The target is the mitochondrial import inner membrane translocase subunit Tim50 (timm50) from Dictyostelium discoideum.

Target sequence: PGGKKYTLVIDIDALTEITKTSKYPTLYKRAGLDFFLDHLRKDYEIYLYFNGNIPQNKYEQLQFKIDTNGKYFTGLLYPETGIKERNQFSKKIEMLDRDPSKVIFIDAASPYDHPNVINIGKFKSNSKDKLLIELLPVLESF

Starting antibody Fv, with the heavy chain (HC) and light chain (LC) each numbered sequentially: VH: EVQLVESGGGLVQPGGSLRLSCAASGFTFSSYSMNWVRQAPGKGLEWVSYISSSGSYIYYADSVKGRFTISRDNAKNSLSLQMNSLRDEDTAVYYCARETVDYDSYGMDVWGQGTTVTVSS VL: DIQMTQSPSSVSASVGDRVTITCRASQGISSWLAWYQQKPGKAPKFLIYAASSLQSGVPSRFSGSGSGTDFTLTISSLQPEDFATYYCQQANRFPYTFGGGTKVEIK

A model of the two together, with the target as the first chain:
Amino acid sequence: PGGKKYTLVIDIDALTEITKTSKYPTLYKRAGLDFFLDHLRKDYEIYLYFNGNIPQNKYEQLQFKIDTNGKYFTGLLYPETGIKERNQFSKKIEMLDRDPSKVIFIDAASPYDHPNVINIGKFKSNSKDKLLIELLPVLESF
Amino acid sequence: EVQLVESGGGLVQPGGSLRLSCAASGFTFSSYSMNWVRQAPGKGLEWVSYISSSGSYIYYADSVKGRFTISRDNAKNSLSLQMNSLRDEDTAVYYCARETVDYDSYGMDVWGQGTTVTVSS
Amino acid sequence: DIQMTQSPSSVSASVGDRVTITCRASQGISSWLAWYQQKPGKAPKFLIYAASSLQSGVPSRFSGSGSGTDFTLTISSLQPEDFATYYCQQANRFPYTFGGGTKVEIK
């Protein structure tokens, strides 16, 4: 296949926040985002997940703001027809056609009770947390 | 002045082909996603196709999929719609429309005046 | 596909009247809904984005509200230039879909 051992699916809300600070919306990246993605892409297929609150016509803009040179993400995932809830973990796995035991979800919503889901919370742009950097050793230990 | 001007409409027989063009001026065309929207005589608006600013994302209405091809040339500020295997139900005024790039502006904020396509035996 | 049901299909009203047009989505679209005005023989004009935000240059008598599946366009005091057909459009998922339109006729 792609030669990568595991697949990582990351909710965009765990990585960024879009806020309107004056007249125009601004995308803020969680601390360490670029370092996190650049390190993990070497050993992981990485999919960016767009939840049902983000319109499909904004995907390209948001992808380019996070991954301007197209080097981090293997692909994009988003709700299929009829799926509007962010927390439907089993449906997300079906979309990937991958071994479920080798798919890790980094989720911003209320966690599913599943060993392959890591909930690091929705990023807020006034936060300086180190959660992405702290997660690196865990993900690199696989 | 921000402006979109469609051309290429005309009368064509069923099974025929037409190529519509949309010339953009007054803005940075390569920064905007674009749409084709049509309106049959006496009917409402029907979305036809979308192309992202880079051209990497393209979508079609089911009624035209496989027959119509949207394309853009960012160096020439032009949007095109190649229409093949035309049917009577494709008769409409065809508009090109610019999609806003702002996160909080969702819609087609600039429209051309339209070009008329008539498919008649 | 997300179906947009718009009502009424037409309304006759007098200058100064309050006019309300509704739009219902067959599934949730958050606030990703736009409203357009189209006069006979003209291209549509963008009125409202994100369900409730007025486009620059649109008179304040126009307002939009709603979220999820149910949305409303209101003209608080109808003017002669408001004779037109109004369309809602969801911009949440492809294919984009429009409501069937509401023709506002001035008595």

All structures and binding effects described here are computed predictions that experiments would have to confirm.

## Round 1

The mutations HC S33->N / HC D102->E / LC R93->S leave the design ranking as low as the starting sequence. They enlarge a polar residue in CDR-H1, lengthen an acid in CDR-H3 and remove a positive charge from CDR-L3. Neither antibody can be placed reliably on the target, so there are no contacts to interpret. The starting design remains the parent sequence.

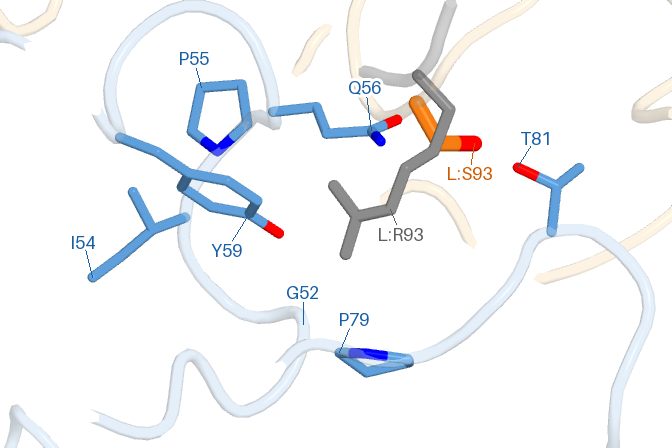
LC R93->S is shown near target I54, Q56 and Y59, with the old side chain gray, the new one orange and target residues blue. Throughout, dashed lines are the polar contacts of just the one model drawn; a bond that most other predictions lack is treated as absent in the text.

## Round 2

With HC S53->R / HC S54->A / LC F94->L, the rank is again unchanged. CDR-H2 trades two serines for a long cation and a small nonpolar residue, while CDR-L3 loses a ring. No dependable binding mode emerges, and the mutations are dropped.

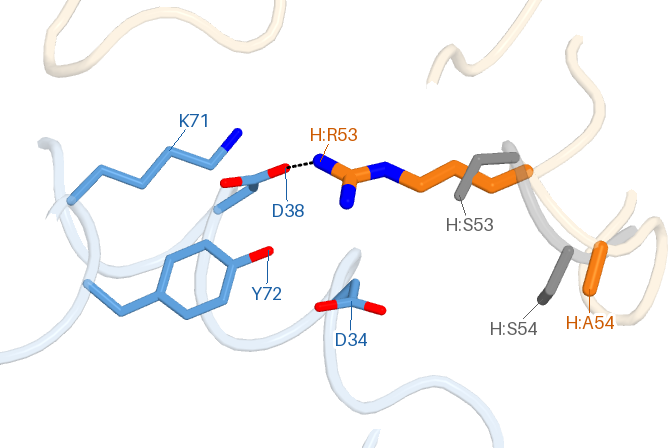
HC S53->R / HC S54->A are shown near target D34, D38, K71 and Y72, with the old binder overlaid on the new pose.

## Round 3

The combination HC S33->N / HC V101->I / HC Y103->W / LC S30->Y is predicted to improve binding greatly and becomes the parent sequence.

A defined interface now appears. In CDR-H3, HC W103 rests against target I18, K20, P25, K58 and L62, where nonpolar side chains and the hydrocarbon stems of lysines suit a broad indole ring. In CDR-L1, LC Y30 lies against target G52 and N53 and hydrogen-bonds to the G52 backbone. HC N33 only grazes target N57 and E60, as HC I101 does target K58. The contacts suggest that the two aromatics matter most, although no mutation is tested alone.

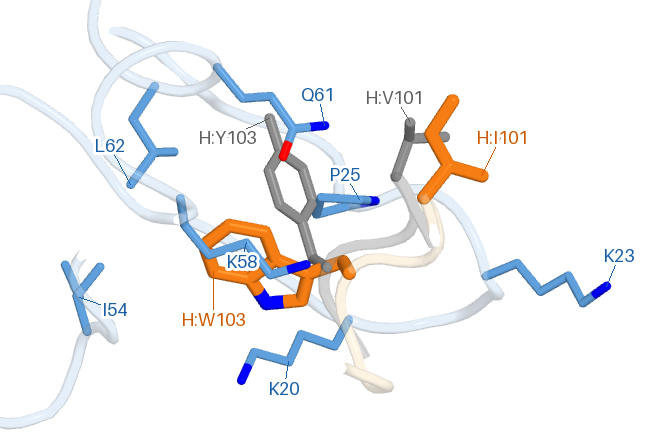
HC Y103->W / HC V101->I are shown with target K20, P25, K58 and L62.

## Round 4

Adding HC N33->H / HC Y50->W / HC S53->Y gives a design that ranks higher, and all three are carried forward.

These positions face a target helix. HC H33 replaces a glancing contact with a hydrogen bond to the backbone of target N57. In CDR-H2, HC W50 sits against N57 as the tyrosine did, while HC Y53 covers target E60 and Q61, where serine scarcely reached E60. Elsewhere, LC Q27 meets target T81, and the LC A91 backbone bonds to target N57. Fuller coverage of the helix plausibly explains the joint gain.

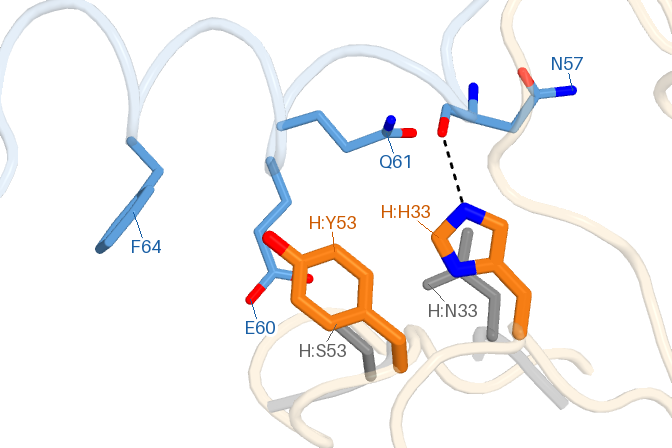
HC S53->Y / HC N33->H are shown with target N57, E60, Q61 and F64.

## Round 5

On its own, LC Y30->L is predicted to impair binding. The tyrosine lies against the target loop at G52 and N53, whereas leucine contacts target K84 instead. Nearby LC W32 also loses its hydrogen bond to the target N53 backbone, and new CDR-H3 contacts do not compensate. This loop appears to prefer a flat ring with a polar tip to a branched aliphatic group, so tyrosine stays.

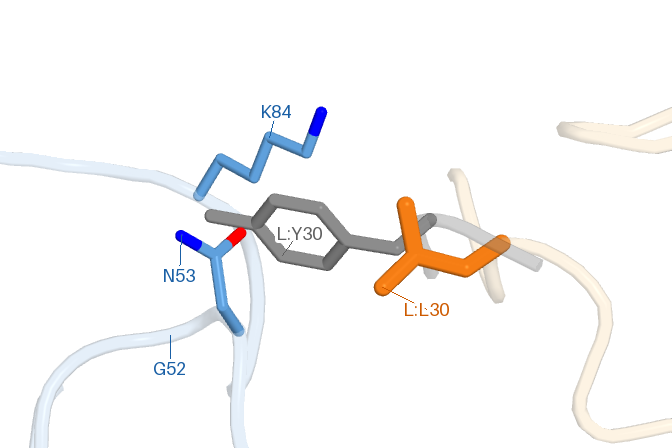
LC Y30->L is shown with target G52, N53 and K84.

## Round 6

The CDR-H3 variant HC I101->T / HC Y106->W is predicted to bind worse and is discarded. HC T101 keeps the main-chain hydrogen bond to target Q61 and adds packing there, while HC 106 only brushes target K58 with either ring. Other contacts shift in both directions, with losses including HC D102 against target K23 and LC Y30 against target G52. The penalty may therefore be indirect.

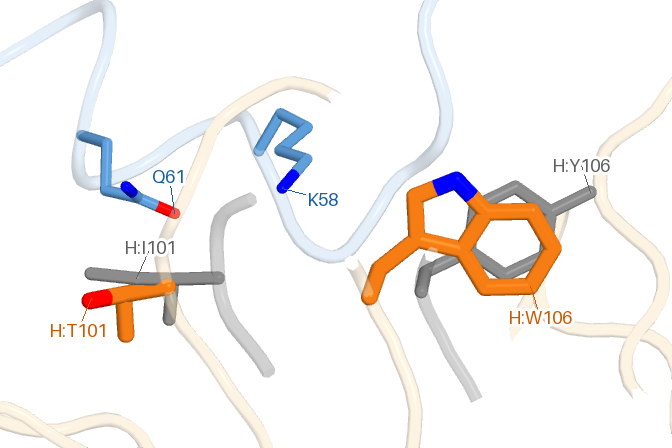
HC I101->T / HC Y106->W are shown with target K58 and Q61.

## Round 7

Together, HC I58->T / HC I101->T / HC Y106->W / LC A91->Y are predicted to be harmless, and the parent sequence stands. HC 58, in CDR-H2, has no lasting target contact, and HC W106 skims target N57. HC 101 and LC 91 keep their bonds to target Q61 and N57, respectively, through main-chain atoms that a substitution preserves. Since the pair from round 6 is present, one or both added mutations seem to offset its cost.

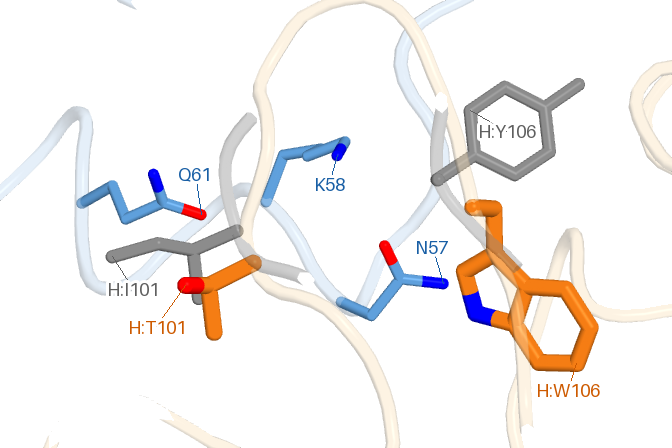
HC I101->T / HC Y106->W are shown with target N57, K58 and Q61.

## Round 8

A design with HC I101->T / HC Y106->F ranks about level with the parent sequence and is not adopted. HC T101 again bonds to and rests against target Q61, while HC F106 gives up a faint contact with target K58. Only HC 106 differs from round 6, which implicates tryptophan in that decline, perhaps through its bulk.

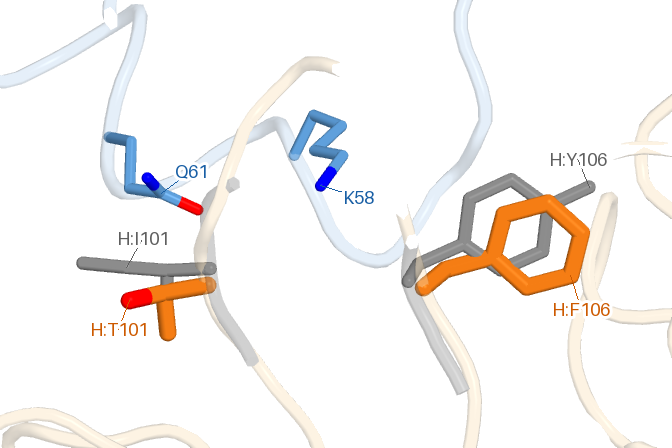
HC I101->T / HC Y106->F are shown with target K58 and Q61.

## Round 9

Predicted binding is essentially unchanged by HC Y106->F / LC L54->R, so neither is kept. Removing the hydroxyl at HC 106 costs only the marginal contact with target K58. LC 54, in CDR-L2, does not engage the target as either residue.

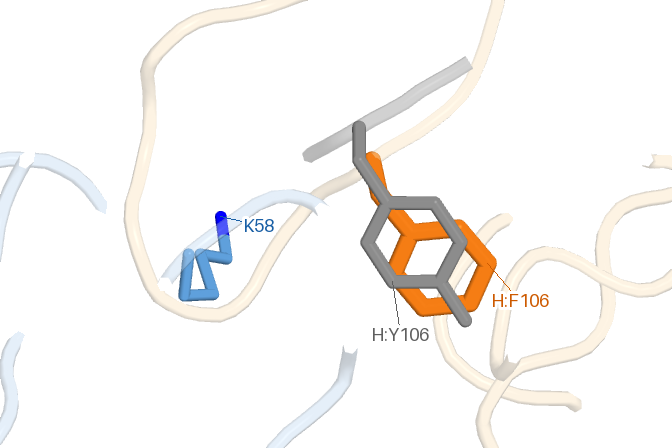
HC Y106->F is shown with target K58.

## Round 10

The set HC Y106->F / LC Q89->L / LC A91->Y is predicted to be helpful and enters the parent sequence.

Direct contacts explain little. In CDR-L3, LC 89 stays off the target, and LC Y91 trades a main-chain bond to target N57 for light contact with target P55, Q56 and N57. HC F106 merely grazes N57. The gains lie elsewhere: the HC S105 backbone bonds to target K58, LC W32 meets target N53, and LC R93 meets target Y78. Because HC F106 looked neutral earlier, one or both LC mutations may help by settling neighboring loops.

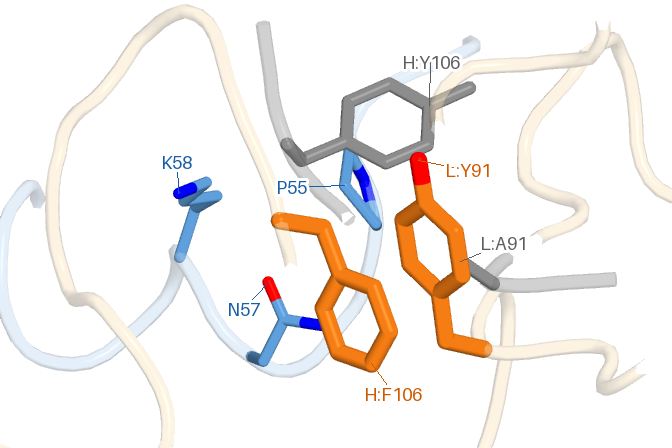
LC A91->Y / HC Y106->F are shown with target P55, N57 and K58.

## Round 11

Introducing HC I58->T / HC I101->T / LC L54->R is predicted to be harmless but not helpful, and the parent sequence is retained. HC 58 and LC 54 remain outside the interface. HC 101 still bonds to target Q61 through its backbone, which may be why either beta-branched side chain serves.

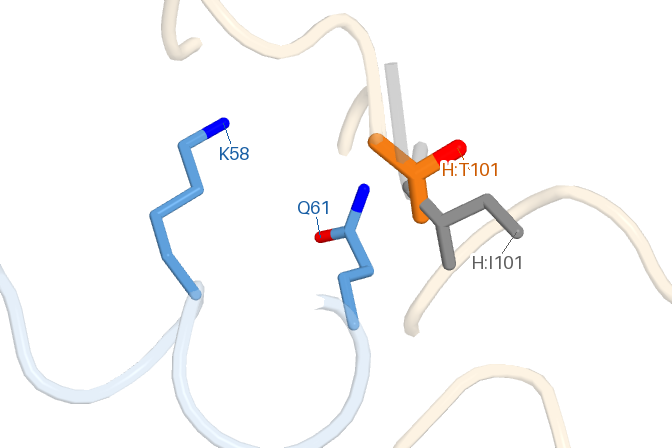
HC I101->T is shown with target K58 and Q61.

## Round 12

The variant LC Y30->H / LC R93->D ranks far lower and is rejected.

LC R93 hydrogen-bonds to target Y59 and the target I54 backbone while lying along target Q56 and Y78. Aspartate, short and oppositely charged, replaces all this with a bond to target T81. LC H30 touches and bonds to target N53 but loses the tyrosine's hold on target G52. The lost arginine network is a likely cause, though both mutations may contribute.

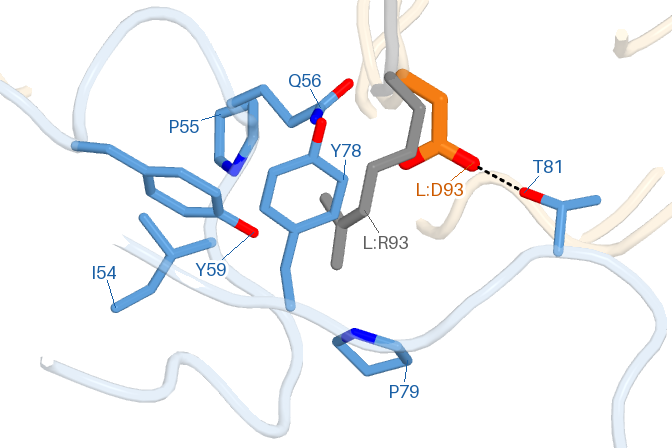
LC R93->D is shown with target I54, Q56, Y59, Y78 and T81.

## Round 13

In CDR-H2, HC Y57->R / HC Y59->N are predicted to be harmful, so both tyrosines stay. HC R57 preserves a hydrogen bond to target Q63 but loses the ring's packing against target E60 and L76. HC N59 seems too short to keep the bond to target Q56. Contacts gained elsewhere do not make up the difference, and the two effects cannot be separated.

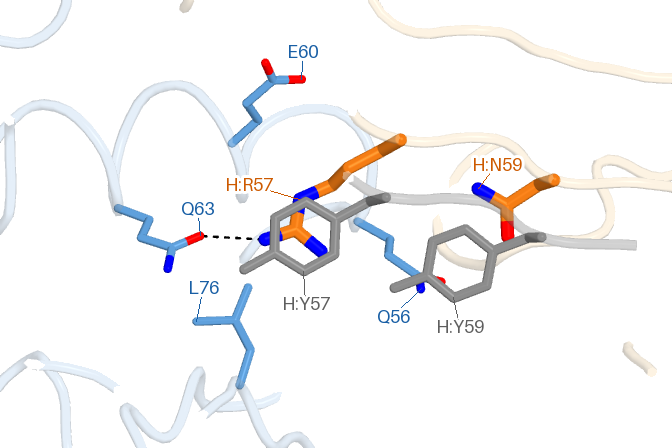
HC Y57->R / HC Y59->N are shown with target Q56, E60, Q63 and L76.

## Round 14

The rank holds about steady with HC I58->T / HC F106->Y / LC L54->R, leaving the parent sequence in place. HC 106 brushes target N57 with or without its hydroxyl, and the other two positions make no persistent contact.

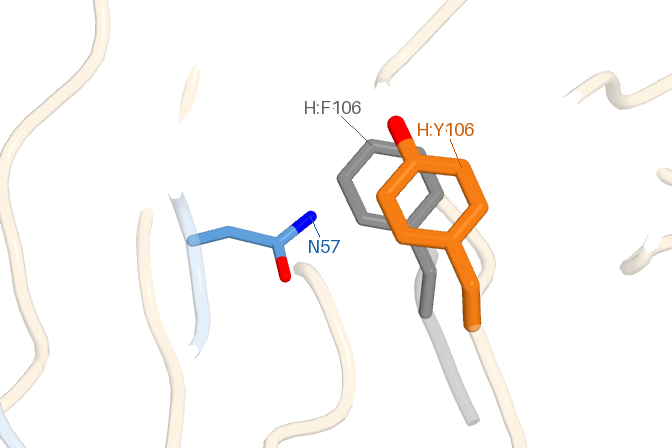
HC F106->Y is shown with target N57.

## What the predictions favor

The best design comes from round 10 and includes the mutations of rounds 3 and 4. It is predicted to bind far better than the start, with moderate confidence in its modelled interface.

Final sequence: VH: EVQLVESGGGLVQPGGSLRLSCAASGFTFSSYHMNWVRQAPGKGLEWVSWISYSGSYIYYADSVKGRFTISRDNAKNSLSLQMNSLRDEDTAVYYCARETIDWDSFGMDVWGQGTTVTVSS VL: DIQMTQSPSSVSASVGDRVTITCRASQGIYSWLAWYQQKPGKAPKFLIYAASSLQSGVPSRFSGSGSGTDFTLTISSLQPEDFATYYCLQYNRFPYTFGGGTKVEIK

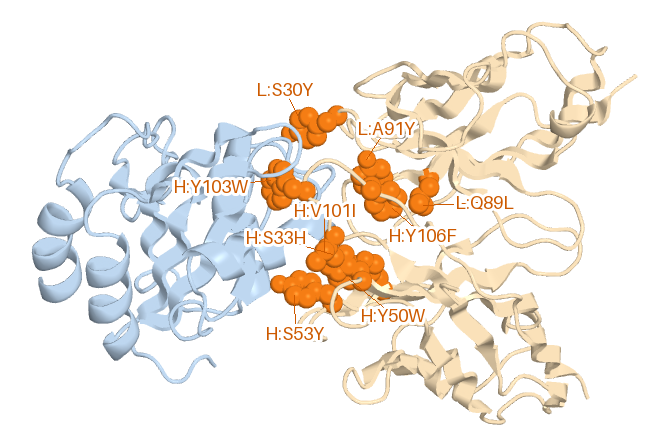
The final complex is shown with the target pale blue, the binder pale orange and side chains that differ from the start as orange spheres.

The predictions favor aromatic side chains around the target helix spanning Q56 to F64. Tryptophan at HC 103 covers target P25, K58 and L62. HC H33 and W50 engage target N57, while tyrosines at HC 53, 57 and 59 collectively reach target Q56, E60, Q63 and L76. The small hydroxyl residues HC S52 and S54 bond to target E60, and the CDR-H3 backbone bonds to target K58 and Q61.

Along the adjoining target loop, G52 to P55, the favored design offers rings that can also hydrogen-bond, LC Y30 and W32, and the long, cationic LC R93. LC L89 and Y91, introduced with HC F106, may give indirect support.

The predictions argue against leucine at LC 30, histidine there combined with aspartate at LC 93, and arginine at HC 57 combined with asparagine at HC 59. Tryptophan at HC 106 is a context-dependent risk, whereas phenylalanine and tyrosine appear interchangeable. The substitutions tried at HC 58, HC 101 and LC 54 show no clear predicted benefit.